The site on this target, a DUF1844 domain-containing protein from a Planctomycetota bacterium, mixes charged and nonpolar side chains on its helices and loops. A binder must cover the oily surface without burying charges and polar groups that lack partners. Here the binder is a helical minibinder of 68 residues.

Target sequence: MAASDPGMPDPADAQPRTMTFLTFLRGLANEALIQFGSIPHPLTGERSVNLPYAAATVEILGILLDKSEGRRTPEEDEYLRTVVKSLGERLAKARAESAGTP

Starting design: GLRELLAELERYERILEKRDPEFAIKLFGMIMVLENMISGGLRVSPERREKIVRRVREAIREAKRRLA

The two are predicted to dock like this:
């Protein structure tokens, strides 16, 4: 029965994650993929597509790329550039597919 | 428990972040849900908790397959 918490860890061990720029960016990327319908919502397990919201989220990531220029760690820089490129390509693909069904 | 699942998800998310970024993004969403459940910031019914745990275990199995 005592496989978990055998020293009764104090609340400090259960502290919420410190919010960092990288954590924030990862959250936005997750939100964009949910809005594209590419992954299910992690809470409900349901899929939906909302391209206007996905586009807005991708635009926000692009704004962050521009506004944080020169102020990113190497890890933040690599992640942000990668997700802006990848999600931007996904948005363009989704728009092309949507335009094919007037 | 939830803490063991979270630790396992975090391990796979870090390994896969560069190798399979979109799958790692999916894992990160699950990490956020588990963290909030553990901290008490997210309360869910026992039924929904069971569904979330099931989906997390499936994602971990998928992560293992992607690394095999």
């Amino acid at each position: 029965m005592a496989a978990s918490d055998p020293g009764m860890p104090d609340p400090a061990d259960a502290q919420p994650r410190t919010m960092t720029f990288l954590t924030f960016l990862r959250g936005l990327a997750n939100e964009a993929l949910i809005q594209f319908g590419s992954i299910p919502h992690p809470l409900t397990g349901e899929r939906s597509v909302n391209l206007p919201y996905a586009a807005a989220t991708v635009e926000i990531l692009g704004i962050l790329l521009d506004k944080s220029e020169g102020r990113r760690t190497p890890e933040e820089d690599e992640y942000l550039r990668t997700v802006v490129k990848s999600l931007g390509e996904r948005l363009a693909k989704a728009r092309a597919e949507s335009a094919g069904t007037p | 428990g939830l803490r063991e699942l979270l630790a396992e998800l975090e391990r796979y998310e870090r390994i896969l972040e560069k190798r399979d970024p979109e799958f790692a993004i999916k894992l990160f969403g699950m990490i956020m849900v588990l963290e909030n459940m553990i901290s008490g910031g997210l309360r869910v019914s026992p039924e929904r908790r069971e569904k979330i745990v099931r989906r997390v275990r499936e994602a971990i199995r998928e992560a293992k397959r992607r690394l095999a």

All structures and outcomes below are a model's predictions, and none has been checked by measurement. Each candidate makes one change to the working design, the best binder so far, and is compared with it.

## Candidate 1: S39I

Binder S39, in helix 2, makes no steady contact with the target. Would S39I impair recognition?

Yes, recognition is predicted to suffer, so serine stays. The model cannot place this variant confidently, and the contacts do not explain why.

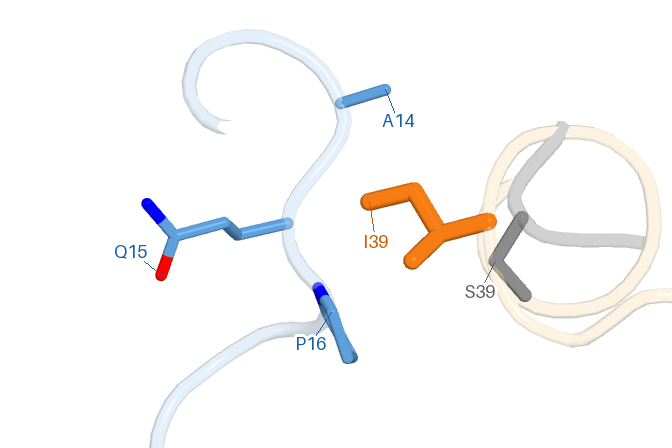
S39I laid onto the earlier pose near target A14, Q15 and P16, with the old side chain gray, the new one orange and target residues blue. Each close-up shows one of several predicted models, with close polar atoms joined by dashes; the text goes by what most predictions agree on, which may be fewer bonds.

## Candidate 2: E13R

Binder E13, in helix 1, forms a salt bridge with target R26. Is E13R a gain, a loss or neither?

It is a large predicted gain and enters the working design. R13 packs against target R26 despite their like charges. Elsewhere, binder E22 gains a hydrogen bond to target S86, and binder M32 loses contact with target G27. Arginines can stack their flat guanidinium groups, which may outweigh the repulsion.

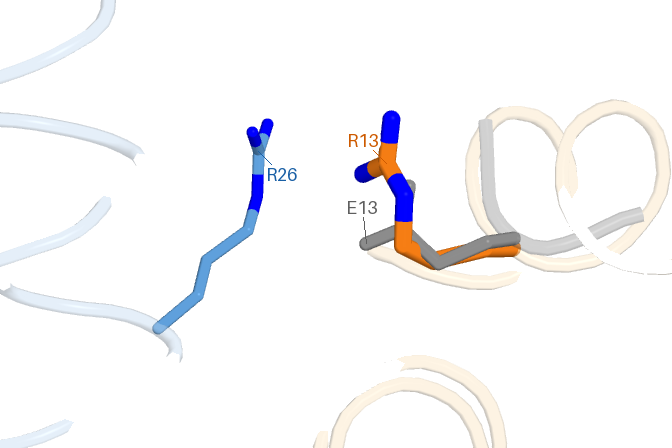
E13R beside target R26.

## Candidate 3: M30F

Binder M30, in helix 2, only grazes target P42. After M30F, how well does the binder bind?

It is predicted to bind better, and the change is kept. F30 packs on target P42, and binder M32 regains target G27. An aromatic face probably covers the proline ring better than a flexible methionine does.

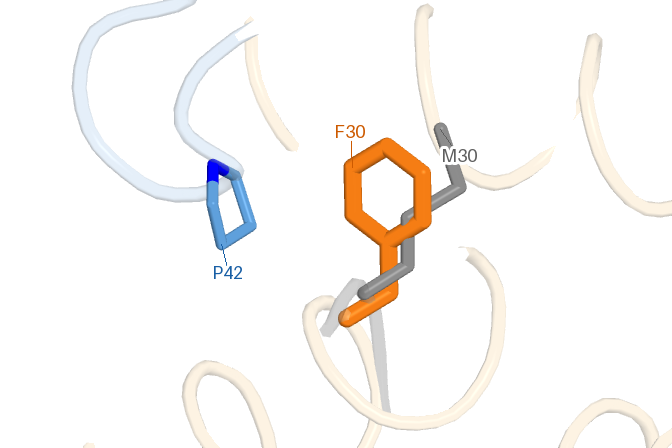
M30F beside target P42.

## Candidate 4: F28R

Binder F28, in helix 2, lies against target T23, R26 and G27. Is it true that F28R would impair recognition?

True, and the predicted damage is large. No reliable pose emerges. Glycine leaves an exposed patch of helix that probably suits a broad ring better than a charged chain.

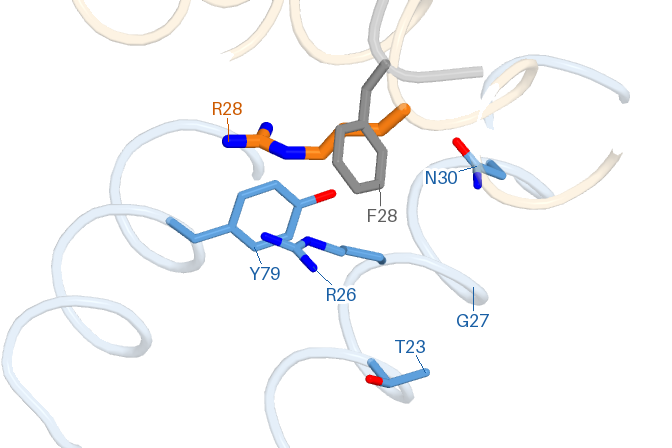
F28R with target T23, R26, G27, N30 and Y79.

## Candidate 5: R13E

Binder R13 rests on target R26, with their positive charges close together. With F30 now present, does R13E bring a gain, a loss or no change?

It brings a large predicted loss, so arginine stays. The salt bridge to target R26 returns but apparently cannot replace the arginine packing.

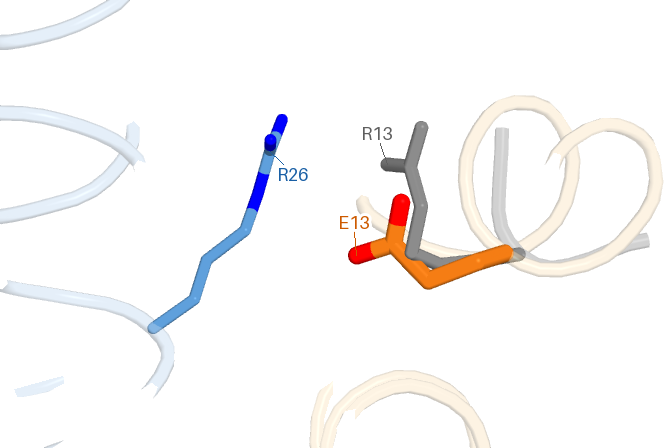
R13E beside target R26.

## Candidate 6: R55L

In the working design, R55 of helix 3 hydrogen-bonds to the backbone of target P42 and packs on target G45. How well does the binder bind after R55L?

Less well, the model predicts. L55 still meets target G45 but cannot make the hydrogen bond, a likely cause of the decline. Binder E22 also loses its bond to target S86, and new contacts from binder K26, F28 and K51 do not compensate.

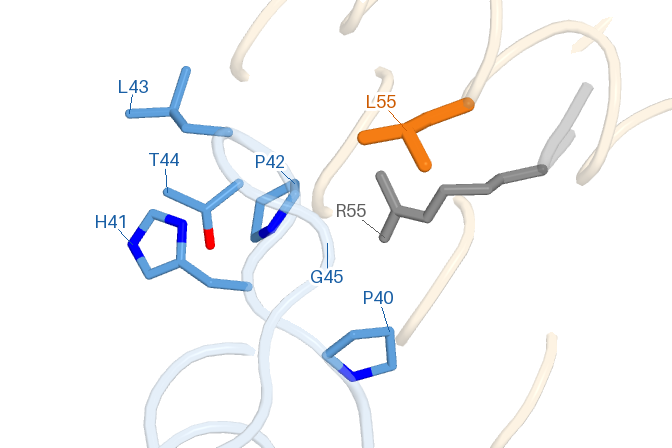
R55L along the target loop from P40 to G45.

## Candidate 7: G41H

G41 sits in a binder loop with no lasting target contact. Would G41H weaken recognition?

No, predicted recognition holds steady, and the working design keeps glycine. H41 merely brushes target A14, probably too lightly to matter.

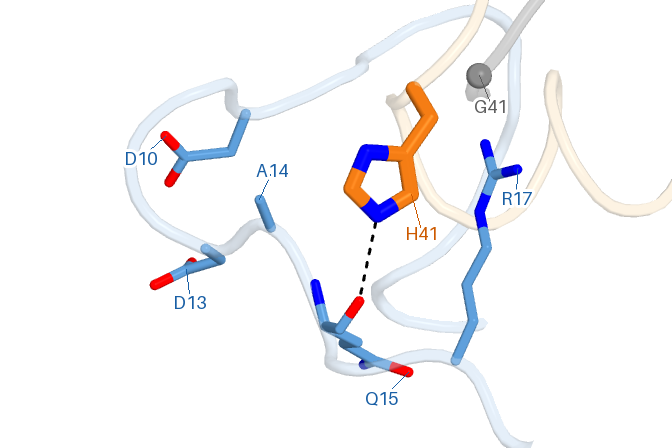
G41H near target D10, D13, A14, Q15 and R17.

## Candidate 8: K18R

Binder K18, in helix 1, packs on target E78 and forms a salt bridge with it. Does K18R gain, lose or break even?

It about breaks even in the prediction, so lysine stays. R18 makes the same contacts, suggesting that either positive side chain serves.

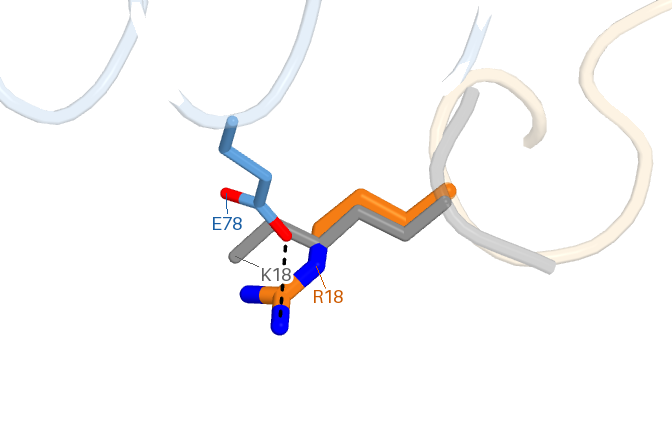
K18R beside target E78.

## Candidate 9: I25R

Binder I25, in helix 2, packs on target A29, N30 and L33, with a backbone hydrogen bond to N30. After I25R, how does binding fare?

It is expected to be far weaker, and the model finds no convincing arrangement. Arginine probably forces a long, charged chain into a largely nonpolar spot that isoleucine fits.

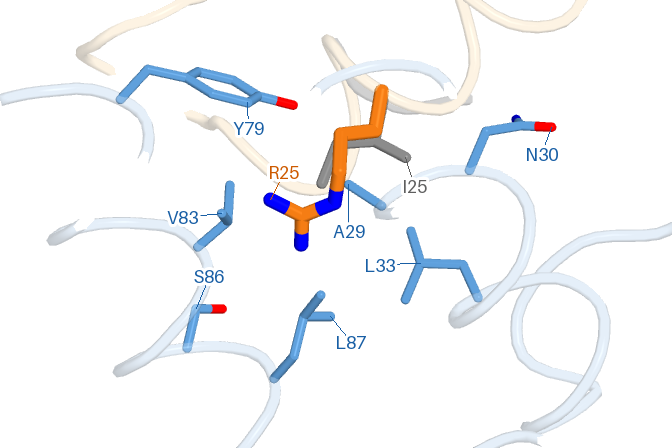
I25R laid onto the earlier pose among target A29, N30, L33, Y79 and V83.

## Candidate 10: E17F

Binder E17, in helix 1, forms a salt bridge with target R26 and packs on target Y79, close to the like charge of target E75. Would E17F impair recognition?

Yes, severely, according to the prediction, and the pose becomes uncertain. Phenylalanine may be too bulky, and it removes a negative charge that plausibly offsets the paired binder R13 and target R26.

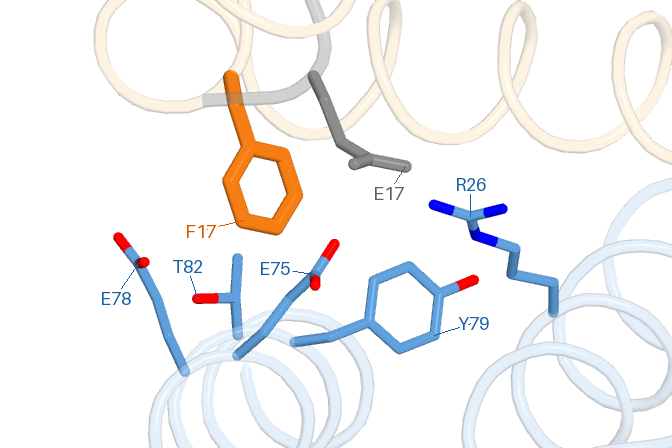
E17F with target R26, E75 and Y79.

## Candidate 11: M32Y

Binder M32, in helix 2, lies on target G27 and N30. Is M32Y a gain, a loss or neither?

The model predicts a loss. Y32 holds no steady target contact, perhaps because its rigid ring cannot settle where methionine bends to fit.

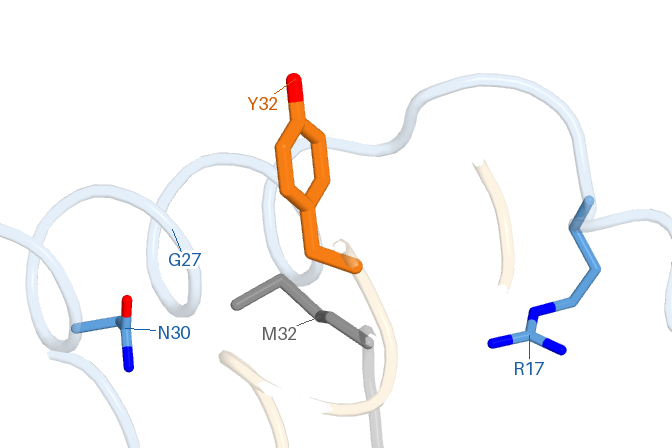
M32Y near target R17, G27 and N30.

## Candidate 12: E22I

Binder E22, in helix 2, packs on target L33, hydrogen-bonds to target S86 and forms a salt bridge with target R90. How well does the binder bind after E22I?

Predicted binding is weaker. I22 packs on target L33 and S86 but makes neither polar interaction, and binder R55 loses its bond to target P42. Nonpolar packing alone seems a poor substitute for the carboxylate.

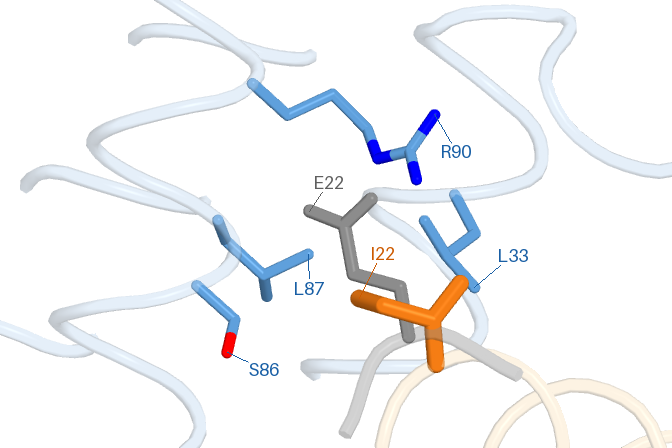
E22I with target L33, S86, L87 and R90.

## Candidate 13: R55F

Binder R55 bonds to the backbone of target P42 and rests on target G45. Is it true that R55F would harm recognition?

True, recognition is predicted to decline. F55 packs on target T44 and G45 but, like leucine, cannot donate the hydrogen bond, which probably matters more than the added packing.

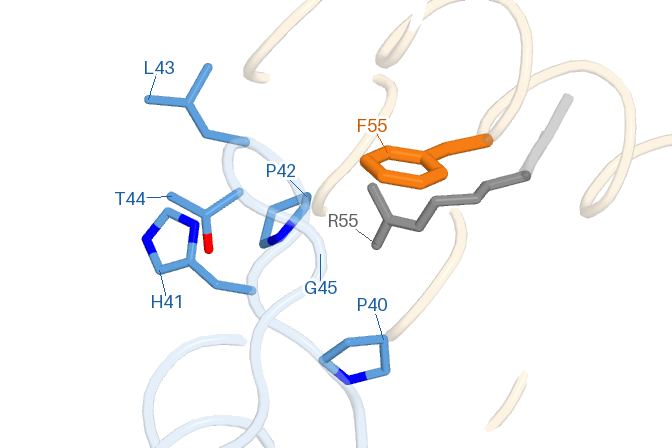
R55F along the target loop from P40 to G45.

## Candidate 14: R13V

Binder R13 packs against the similarly charged target R26. Does R13V yield a gain, a loss or no change?

It yields a large predicted loss. The short V13 makes no lasting target contact. Since both valine and glutamate fall far behind, arginine's advantage probably comes from its own reach and packing, beyond simply removing a negative charge.

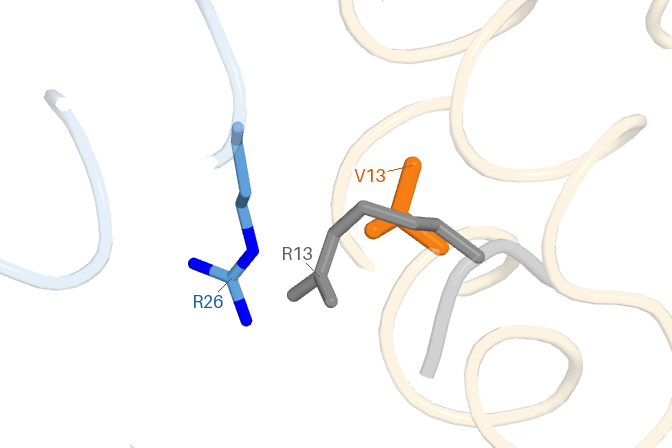
R13V beside target R26.

## Candidate 15: F28L

The ring of binder F28 covers target T23, R26 and G27. After F28L, how well does the binder bind?

Far less well in the prediction, with no trustworthy pose. Leucine is nonpolar yet fares badly, as arginine does, so the ring's size and flatness appear to matter.

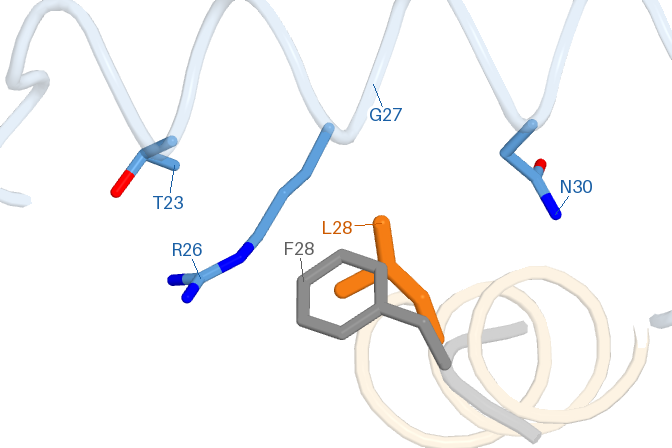
F28L with target T23, R26, G27 and N30.

## Candidate 16: V33S

Binder V33, in helix 2, packs on target P42 and L43. Would V33S impair recognition?

Yes, predicted recognition falls sharply, and the binder is no longer placed with confidence. Small, polar serine likely leaves these nonpolar loop residues poorly covered.

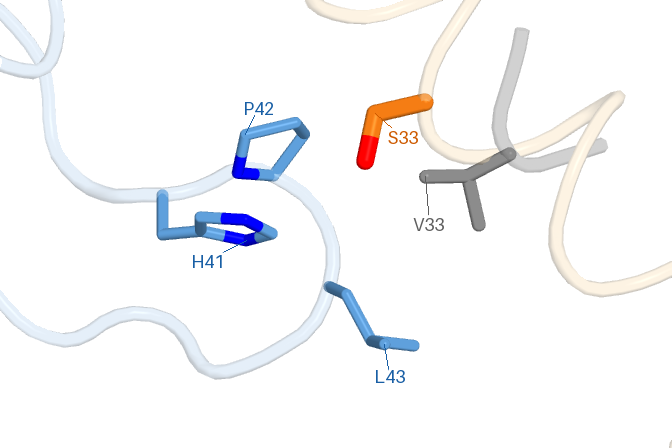
V33S laid onto the earlier pose beside target H41, P42 and L43.

## Candidate 17: I52M

Binder I52, in helix 3, makes only glancing contact with target P42 and L43. Is I52M a gain, a loss or neither?

Neither, by prediction, so isoleucine stays. M52 touches the same residues just as lightly, although binder R48 now packs on target L43. The position seems peripheral.

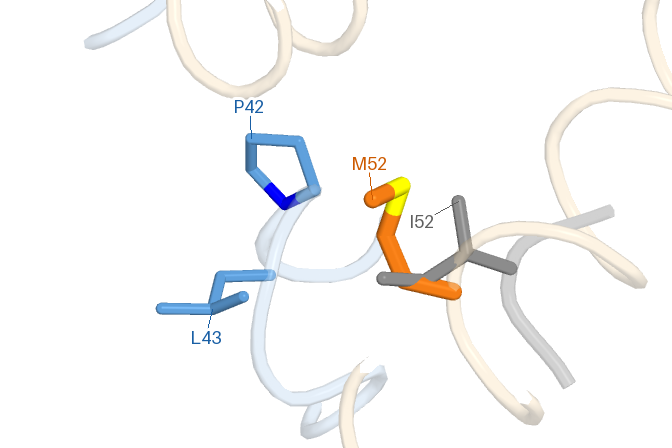
I52M near target P42 and L43.

## Candidate 18: R55Y

Binder R55 reaches the backbone of target P42 with a hydrogen bond while packing on target G45. How does binding fare after R55Y?

It is expected to weaken. Y55 packs on target T44 and G45 and hydrogen-bonds to the backbone of T44 instead. With leucine and phenylalanine also behind, the loop seems to prefer arginine's charge or its particular bonding geometry over just any donor.

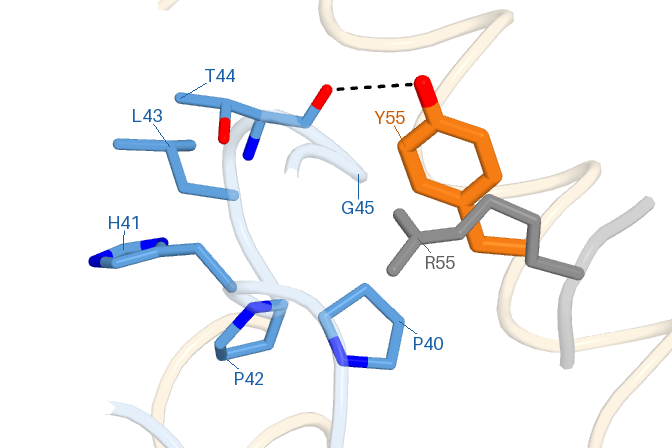
R55Y along the target loop from P40 to G45.

## Candidate 19: P21I

Binder P21, in helix 2, packs on target T82. Is it true that P21I would impair recognition?

Not true: recognition is predicted to improve, and the change is kept. I21 retains target T82 and adds target Y79 and V83. Its branched side chain probably fills this largely nonpolar patch more fully than proline.

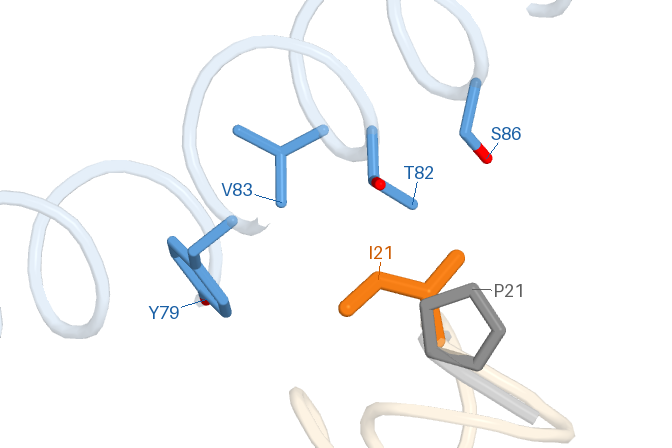
P21I with target Y79, T82, V83 and S86.

## What the target asks of a binder

The best design overall carries E13R, M30F and P21I. It has a confidently modelled interface and is predicted to bind far better than the start.

Final design: GLRELLAELERYRRILEKRDIEFAIKLFGFIMVLENMISGGLRVSPERREKIVRRVREAIREAKRRLA

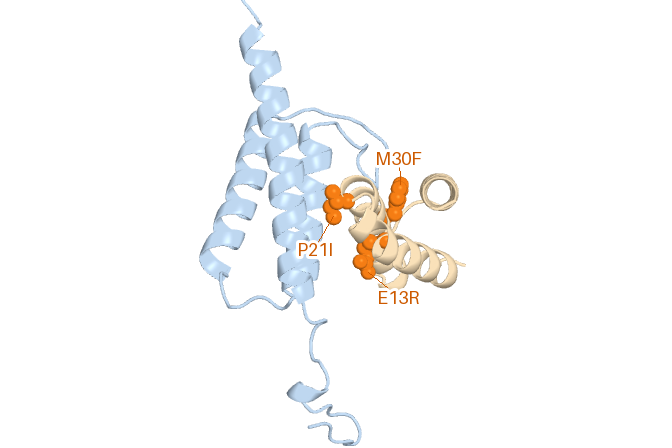
The whole final complex, with the target pale blue, the binder pale orange and the side chains that differ from the start as orange spheres.

The predictions favor a nonpolar face on binder helix 2. Against the target's helices, they want isoleucine at 21 for Y79, T82 and V83, isoleucine at 25 for A29, N30 and L33, an aromatic ring at 28 over R26 and G27, and flexible methionine at 32. Binder F30 and V33 cover target P42, with V33 also meeting target L43.

Around that face they favor specific charged residues. Binder R13 and E17 both engage target R26, binder E22 meets target S86 and R90, and binder R55 bonds to the target's loop backbone. Lysine or arginine at binder position 18 serves target E78, while positions 41 and 52 tolerate the changes tried.

The predictions argue against arginine at binder positions 25 or 28, leucine at 28, tyrosine at 32, serine at 33 and isoleucine at 39, and against trading the charges at 13, 17, 22 or 55 for nonpolar side chains. They also caution against judging by charge alone, since beside target R26 a packed arginine at position 13 is preferred to a salt-bridging glutamate.